# Designing a minibinder for MraZ

The target is the transcriptional regulator MraZ from Verrucomicrobiota.

Target sequence: MGKNGRKWRKNKNMSEISTEPNFYAGEFSKQLDEKRRVTIPAKWRFKGDEAENSYLAIPTTYGSISVMPPQMIADLHSKISKISMANPAKRKALSKFLSKSCTFGCDKQGRIMLGETILSHVGIAKDVCLVGMGATFEIWNPETRAKWLGESSEQDEVALLEELGL

Starting binder sequence: SIGRYLLDMSREAFEEARRNGDVNAYSNGVWKFSLAVIFIVDEQSDELADPALELMEELAAQNPSMARRLRRLARPLQ

A model of the two together, with the target as the first chain:
């Protein structure tokens, strides 16, 4: 019990967004404009309430920006609120992950505006590659992506496709 | 503390949104605020609860359409 007599109760959930989540597929070469904006495919654009028009971006460990759509942010927040913070390693990892996260909306022309810091972190100046990943999409420096793809072996790719039943 | 750090980040994003009219900065401020509440509760940081509620009111006043969502996010602090 705290100094002010507060009973601490965890609030498990943000409100669910009523629109169905997008499925992100495909690969698109684009360029940022002078305001660091890029048009995303029409099928990737959030169509719900403007108050909920917020994508979550975080740098990945392999050199891209991972983008979570608005429909998934409430679920992520709920998962975070349920994690036990007693484990110092989880607490540290979660803090590091959350401090790097940021949000942006999708405007009426389908453009998203990317922050200068996260773009610099992943080495993006002007050219970008947008890559659908199913539940999320990624934003890449095209050269970084080409190098990253060249590191995979044919055996790894075959093993993955077999795991997926393809 | 992590709660204090996230609350400070939320406040900084809010100030940027006020200064520049940047809707992304406002949205990021709301996101960081939602995270700050989680850690304030987990840390049982009584000294941060009232400052966080005060920031919530400032964010809600700046964008009344967000007031219901912000009040919901701050519920664990009551």
């Amino acid at each position: 019990m705290g100094k002010n007599g507060r009973k601490w109760r965890k609030n498990k959930n943000m409100s669910e967004i009523s629109t169905e989540p997008n499925f992100y597929a495909g690969e698109f070469s684009k360029q940022l404009d002078e305001k660091r904006r890029v048009t995303i495919p029409a099928k990737w654009r959030f169509k719900g309430d403007e108050a909920e028009n917020s994508y979550l971006a975080i740098p990945t460990t392999y050199g891209s920006i991972s983008v979570m759509p608005p429909q998934m942010i409430a679920d992520l927040h709920s998962k975070i609120s349920k994690i036990s913070m007693a484990n110092p390693a989880k607490r540290k990892a979660l803090s590091k992950f959350l401090s790097k996260s940021c949000t942006f909306g999708c405007d009426k022309q389908g453009r998203i505006m990317l922050g200068e810091t996260i773009l610099s972190h992943v080495g993006i100046a002007k050219d970008v590659c947008l890559v659908g990943m199913g539940a999320t999409f990624e934003i890449w420096n095209p050269e970084t992506r080409a190098k990253w793809l060249g590191e995979s072996s044919e055996q790894d790719e075959v093993a993955l496709l077999e795991e997926l039943g393809l | 503390s992590i709660g204090r750090y996230l609350l400070d980040m939320s406040r900084e994003a809010f100030e940027e949104a006020r200064r520049n009219g940047d809707v992304n900065a406002y949205s990021n401020g709301v996101w960081k605020f939602s995270l700050a509440v989680i850690f304030i509760v987990d840390e049982q940081s009584d000294e941060l609860a009232d400052p966080a509620l005060e920031l919530m009111e400032e964010l809600a006043a700046q964008n009344p359409s967000m007031a219901r969502r912000l009040r919901r996010l701050a519920r664990p602090l009551q």

All structures and outcomes here are computed predictions, with no experimental confirmation.

## Round 1

If the Y5R+L73V variant were built, would it bind better than the starting design?

Result: Probably not; they are predicted to be about even. Binder position 5 only grazes the target with either side chain, while V73 loosens the contact L73 makes with target M14. The starting design stays.

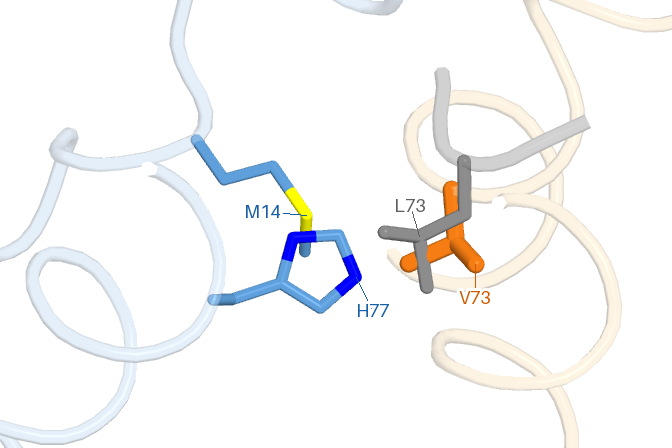
L73V near target M14 and H77, with the old side chain gray, the new one orange and target residues blue. Dashes in these pictures mark polar contacts in a single prediction; a bond that most other predictions lack is treated as absent in the text.

## Round 2

Is binding enhanced or impaired by W31V+P76N+L77Q?

Result: It is predicted to be severely impaired. Binder W31 lies against target L56, I73, H77 and T103 and hydrogen-bonds to S101, while binder P76 and L77 meet the target's N-terminal stretch. Valine probably cannot fill the tryptophan's space, but the variant has no reliable placement to show which replacement matters.

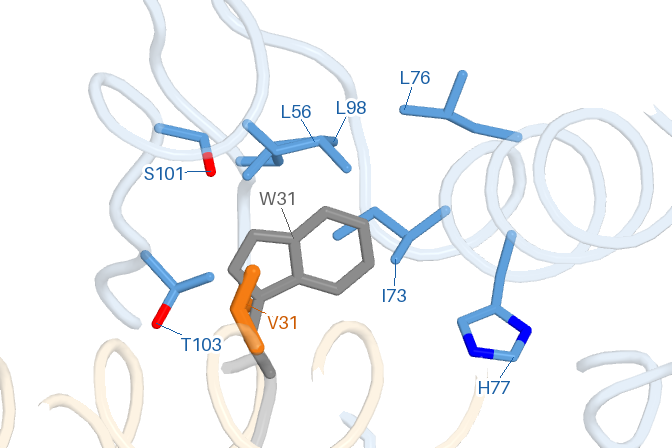
W31V laid onto the earlier pose, among target L56, I73, H77, S101 and T103.

## Round 3

How does N24W+R72Y compare in affinity with the best design so far?

Result: It is predicted to bind better. In helix 2, W24 trades asparagine's hydrogen bonds to the target backbone for packing across target D49, F104 and G105. Y72 loses the backbone hydrogen bond to target N11, and the binder shifts, bringing its Y26 and S27 against target A51. The broader packing may help, though neither replacement is tested alone. Both carry forward.

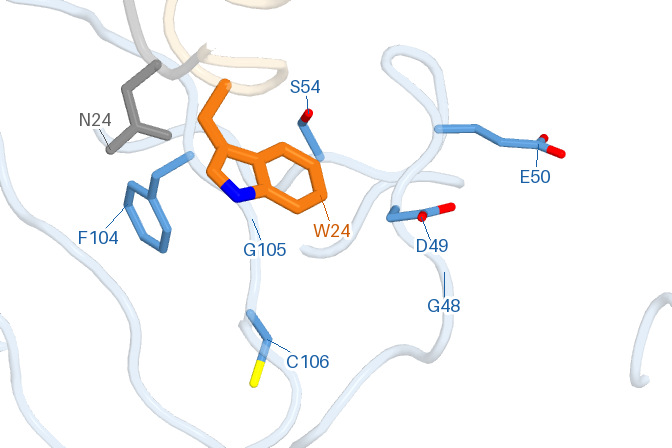
N24W beside target D49, F104 and G105.

## Round 4

Would K32H+S34Q+I38T, once built, bind more tightly than the best design so far?

Result: Probably not; it is expected to fall far short. No dependable binding arrangement emerges. Histidine may lack the reach that lets binder K32 hydrogen-bond to the backbone of target L98, S99 and S101. Glutamine could crowd target H77, and threonine offers less hydrophobic surface to target I80.

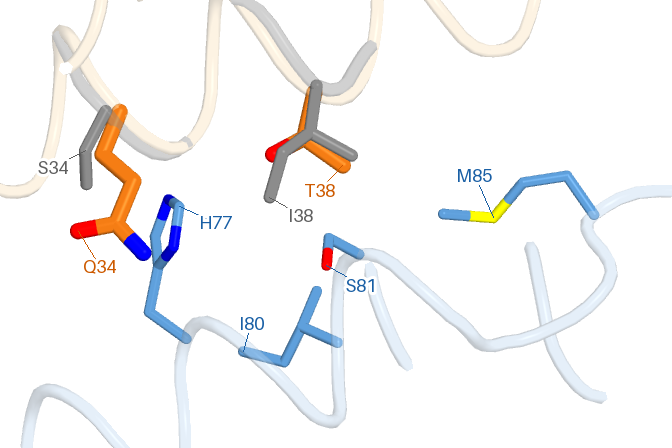
I38T and S34Q overlaid on the earlier pose, near target H77, I80 and S81.

## Round 5

Is binding helped or harmed by S27N+N28I?

Result: It is badly harmed in the prediction. Binder S27 hydrogen-bonds to target A51, S54 and T103, and binder N28 also bonds to T103. A larger residue at 27 and a nonpolar one at 28 plausibly disrupt this network, although the variant's placement is too uncertain to tell.

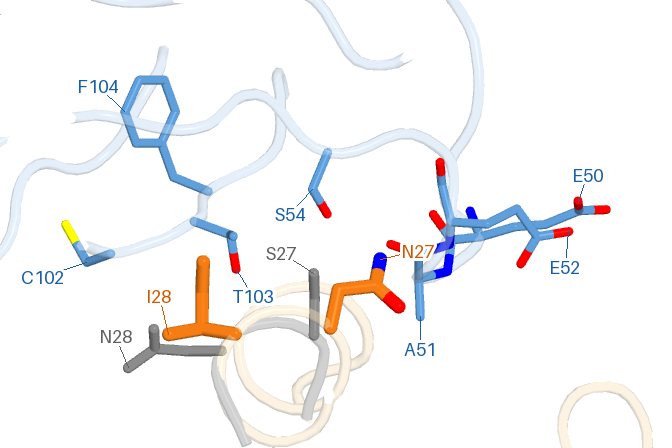
N28I and S27N laid onto the earlier pose, near target A51, S54, C102 and T103.

## Round 6

How does the affinity of I38V+M66Y compare with that of the best design so far?

Result: Its predicted affinity falls far short. Binder I38 rests on target H77, I80 and S81, whereas binder M66 only brushes target E52. Shortening I38 may loosen the packing between helices, but without a trustworthy modelled complex, the bulky Y66 cannot be ruled out.

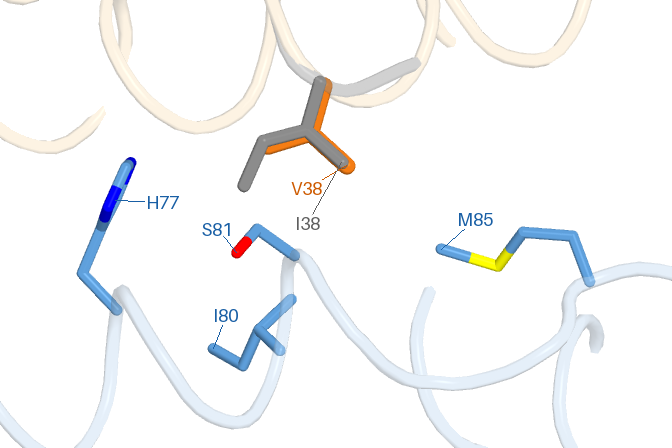
I38V overlaid on the earlier pose, facing target H77, I80 and S81.

## Round 7

Assuming the L6F variant were built, would it beat the best design so far at binding?

Result: Most likely yes, by a large predicted margin. L6, in binder helix 1, makes no lasting contact, but F6 reaches target S95, L98 and S99. The binder shifts, and its D42 gains a hydrogen bond to target S84. The larger ring appears to cover a helical surface that leucine leaves open. L6F carries forward.

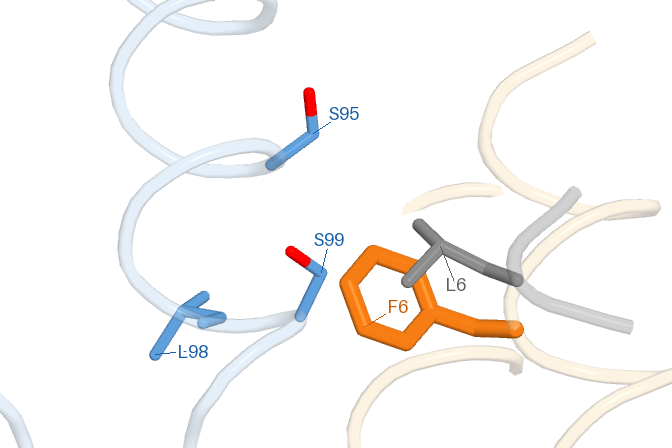
L6F beside target S95, L98 and S99.

## Round 8

Is binding strengthened or weakened by F6L+A49Q+R69K?

Result: It is predicted to weaken. L6 merely skims target S99, K69 loses arginine's contacts with target E52, and binder position 49 stays off the interface. Losing the F6 ring is the likeliest cause, given round 7.

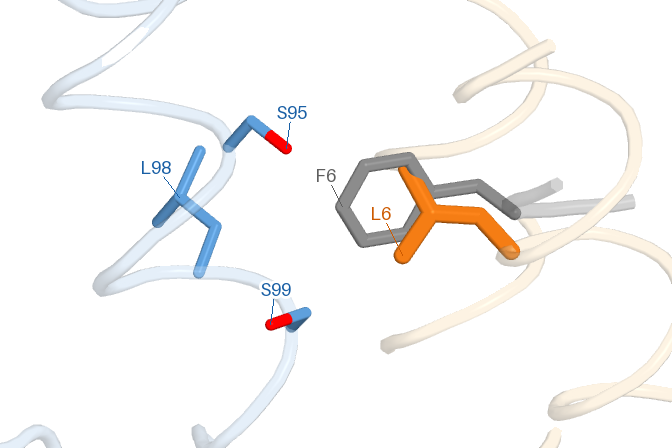
F6L beside target S95, L98 and S99.

## Round 9

Where does I2E+W31Y stand in affinity against the best design so far?

Result: It is predicted to stand far below. E2 adds a salt bridge to target R91. Y31 keeps the hydrogen bond to target S101 but loses target I73 and H77, suggesting that a single ring cannot span the site. The new charge may also contribute.

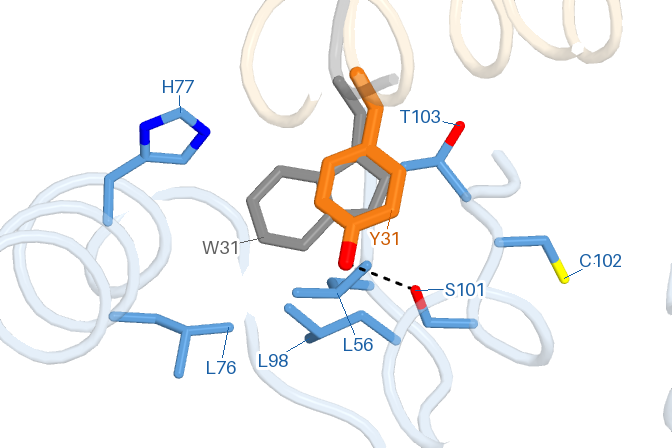
W31Y among target L56, H77, S101 and T103.

## Round 10

If built, would W24N+D42E+L77Q bind better than the best design so far?

Result: Probably not; its computed binding is weaker. N24 swaps packing on target G105 for a hydrogen bond, E42 forms a salt bridge with target R91, and Q77 stays clear. The binder shifts and loses hydrogen bonds from its S27 and N28 to the target backbone, which may outweigh those gains.

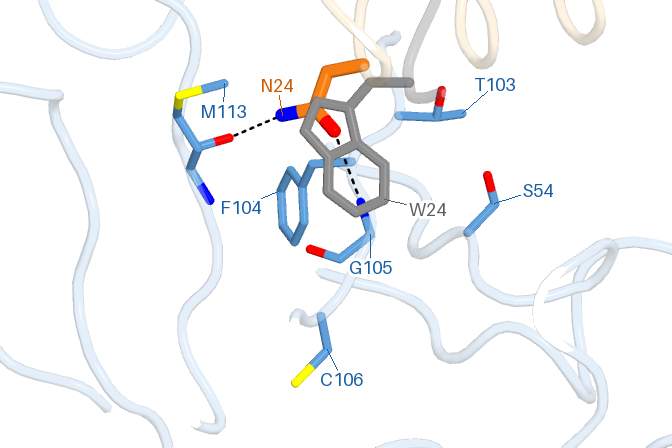
W24N near target F104, G105 and M113.

## Round 11

Is binding enhanced or impaired by Y5M?

Result: It is predicted to be greatly impaired. Binder Y5 now leans on target S99, which methionine scarcely reaches. The binder moves, and its F39 leaves target R91 and L98. In this sequence, the tyrosine may help hold the binder's orientation.

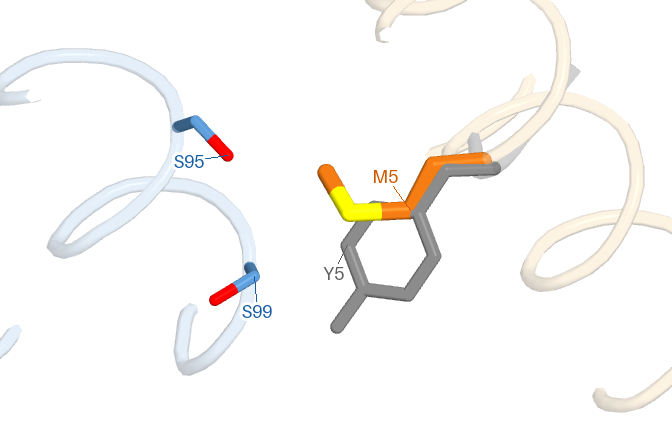
Y5M near target S95 and S99.

## Round 12

How does W31V+D42Y compare in affinity with the best design so far?

Result: It falls far short in the prediction. As in round 2, a binder with V31 finds no convincing placement, which points to the missing tryptophan. Tyrosine might also fit poorly where binder D42 meets target S84 and R91.

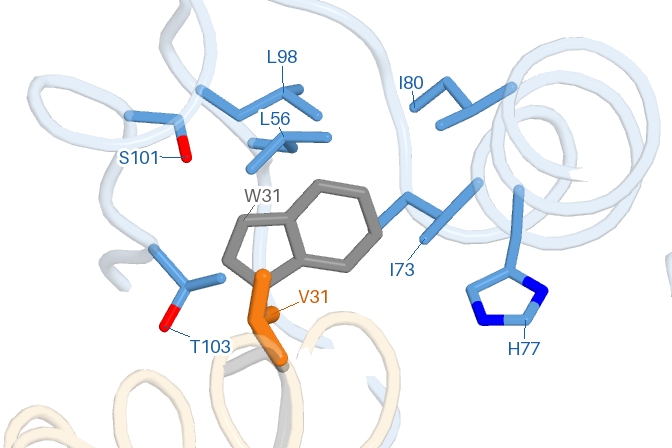
W31V laid onto the earlier pose, among target L56, I73, H77 and T103.

## Round 13

Would Y72E+R75Q+L77K, if made, beat the best design so far at binding?

Result: Probably not; far weaker binding is predicted. These helix 4 positions make no stable target contact before or after. The binder shifts and loses hydrogen bonds to target A51 and H77, but the contacts do not explain why.

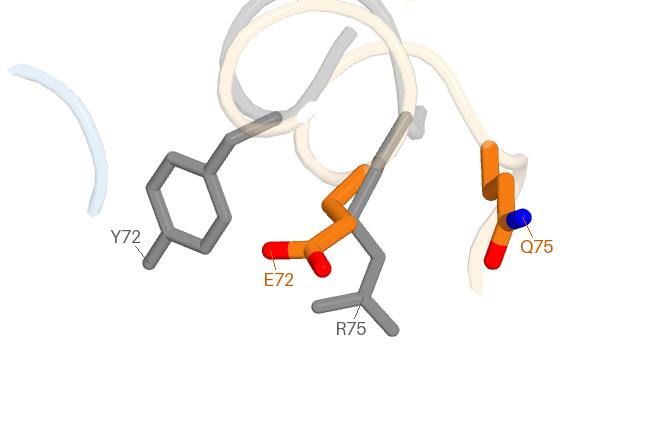
Y72E and R75Q, with the old binder laid onto the new pose and no target residue close enough to draw.

## Round 14

Is binding helped or harmed by M66R+L77V+Q78D?

Result: Modelled binding is badly harmed. R66 forms a salt bridge with target E52, V77 touches target K7, and D78 remains free. However, the binder shifts, and its S27 and S34 lose hydrogen bonds to target A51, S54 and H77. These central contacts may matter more than the peripheral gains.

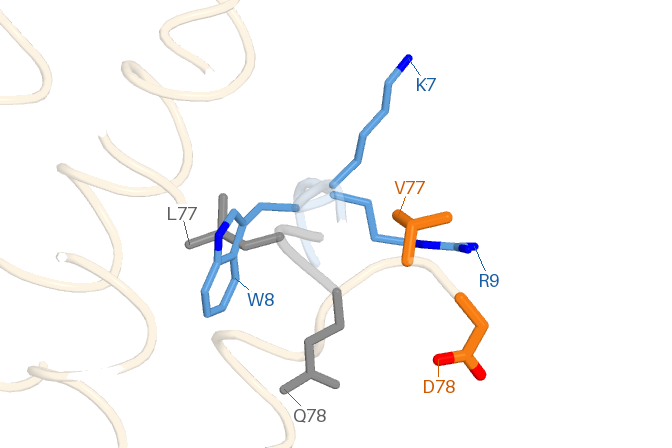
L77V and Q78D near target K7, W8 and R9, with the old binder laid onto the new pose.

## Round 15

Where does Y5M+W24N+N63R stand in affinity against the best design so far?

Result: It is predicted to come out ahead. M5 makes only glancing contact, and N24 hydrogen-bonds to the backbone of target G105. In a binder loop where N63 has no steady partner, R63 forms a salt bridge with target D49 and rests on target A51. Binder V23 and S65 also engage target E50 and E52, respectively. Since Y5M and W24N appear in earlier losses, pairing arginine with this acidic loop is a plausible explanation, though it is not isolated. All three replacements carry forward.

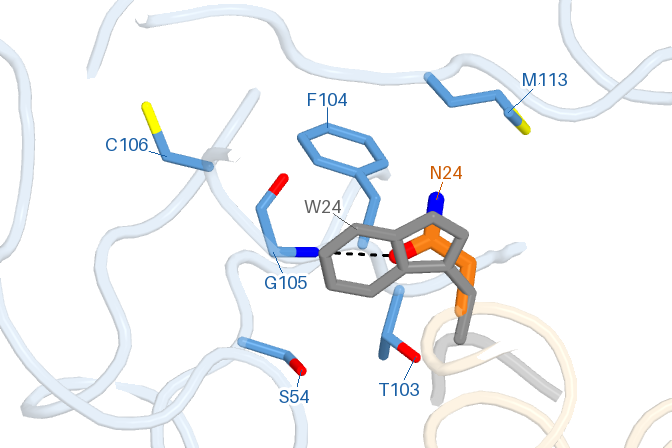
W24N beside target F104, G105 and M113.

## Round 16

Assuming N28T+W31Y+F39Y were built, would it bind better than the best design so far?

Result: Probably not; it is expected to fall far short. T28 hydrogen-bonds to target T103 but loses asparagine's packing, while Y39 adds a hydrogen bond to the backbone of target R91. Y31 loses target I73, H77 and S101. The new polar contacts seem unable to make up for the lost fit.

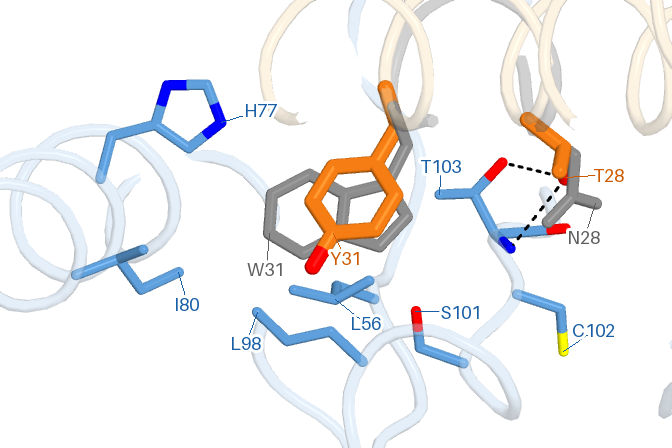
W31Y and N28T near target L56, H77, S101, C102 and T103.

## What this target wants

The best design overall carries Y5M+L6F+N63R+R72Y and is predicted to bind far better than the start.

Final sequence: SIGRMFLDMSREAFEEARRNGDVNAYSNGVWKFSLAVIFIVDEQSDELADPALELMEELAAQRPSMARRLRYLARPLQ

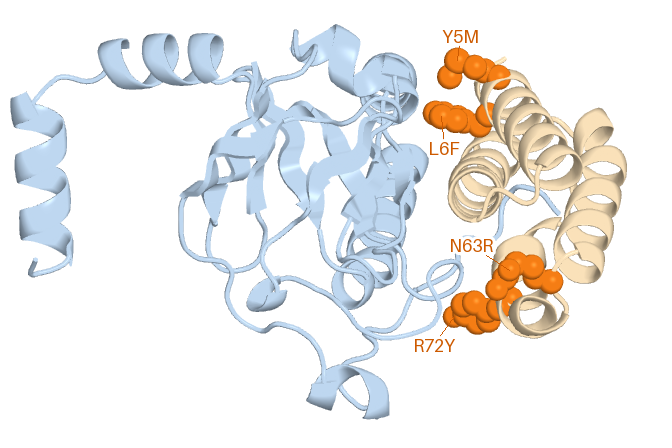
The final complex, with the target pale blue, the binder pale orange and side chains that differ from the start as orange spheres.

The predictions favor an interface centered on binder helix 2. Tryptophan at 31 spans the target's strands and the helix bearing I73 and H77, with hydrophobic binder residues L35, I38 and F39 alongside. The binder's small polar S27, N28 and S34, long K32 and acidic D42 supply hydrogen bonds.

Phenylalanine at binder position 6, against target S95, L98 and S99, has the clearest individual support. A positive side chain at 63 appears to suit the target's acidic loop, while preferences at binder positions 5 and 24 seem to depend on the surrounding sequence.

The predictions disfavor variants that shrink binder W31 or I38 or disturb the hydrogen bonds around target T103, although these are only tested in combinations. They also argue against gaining a salt bridge at the expense of central contacts.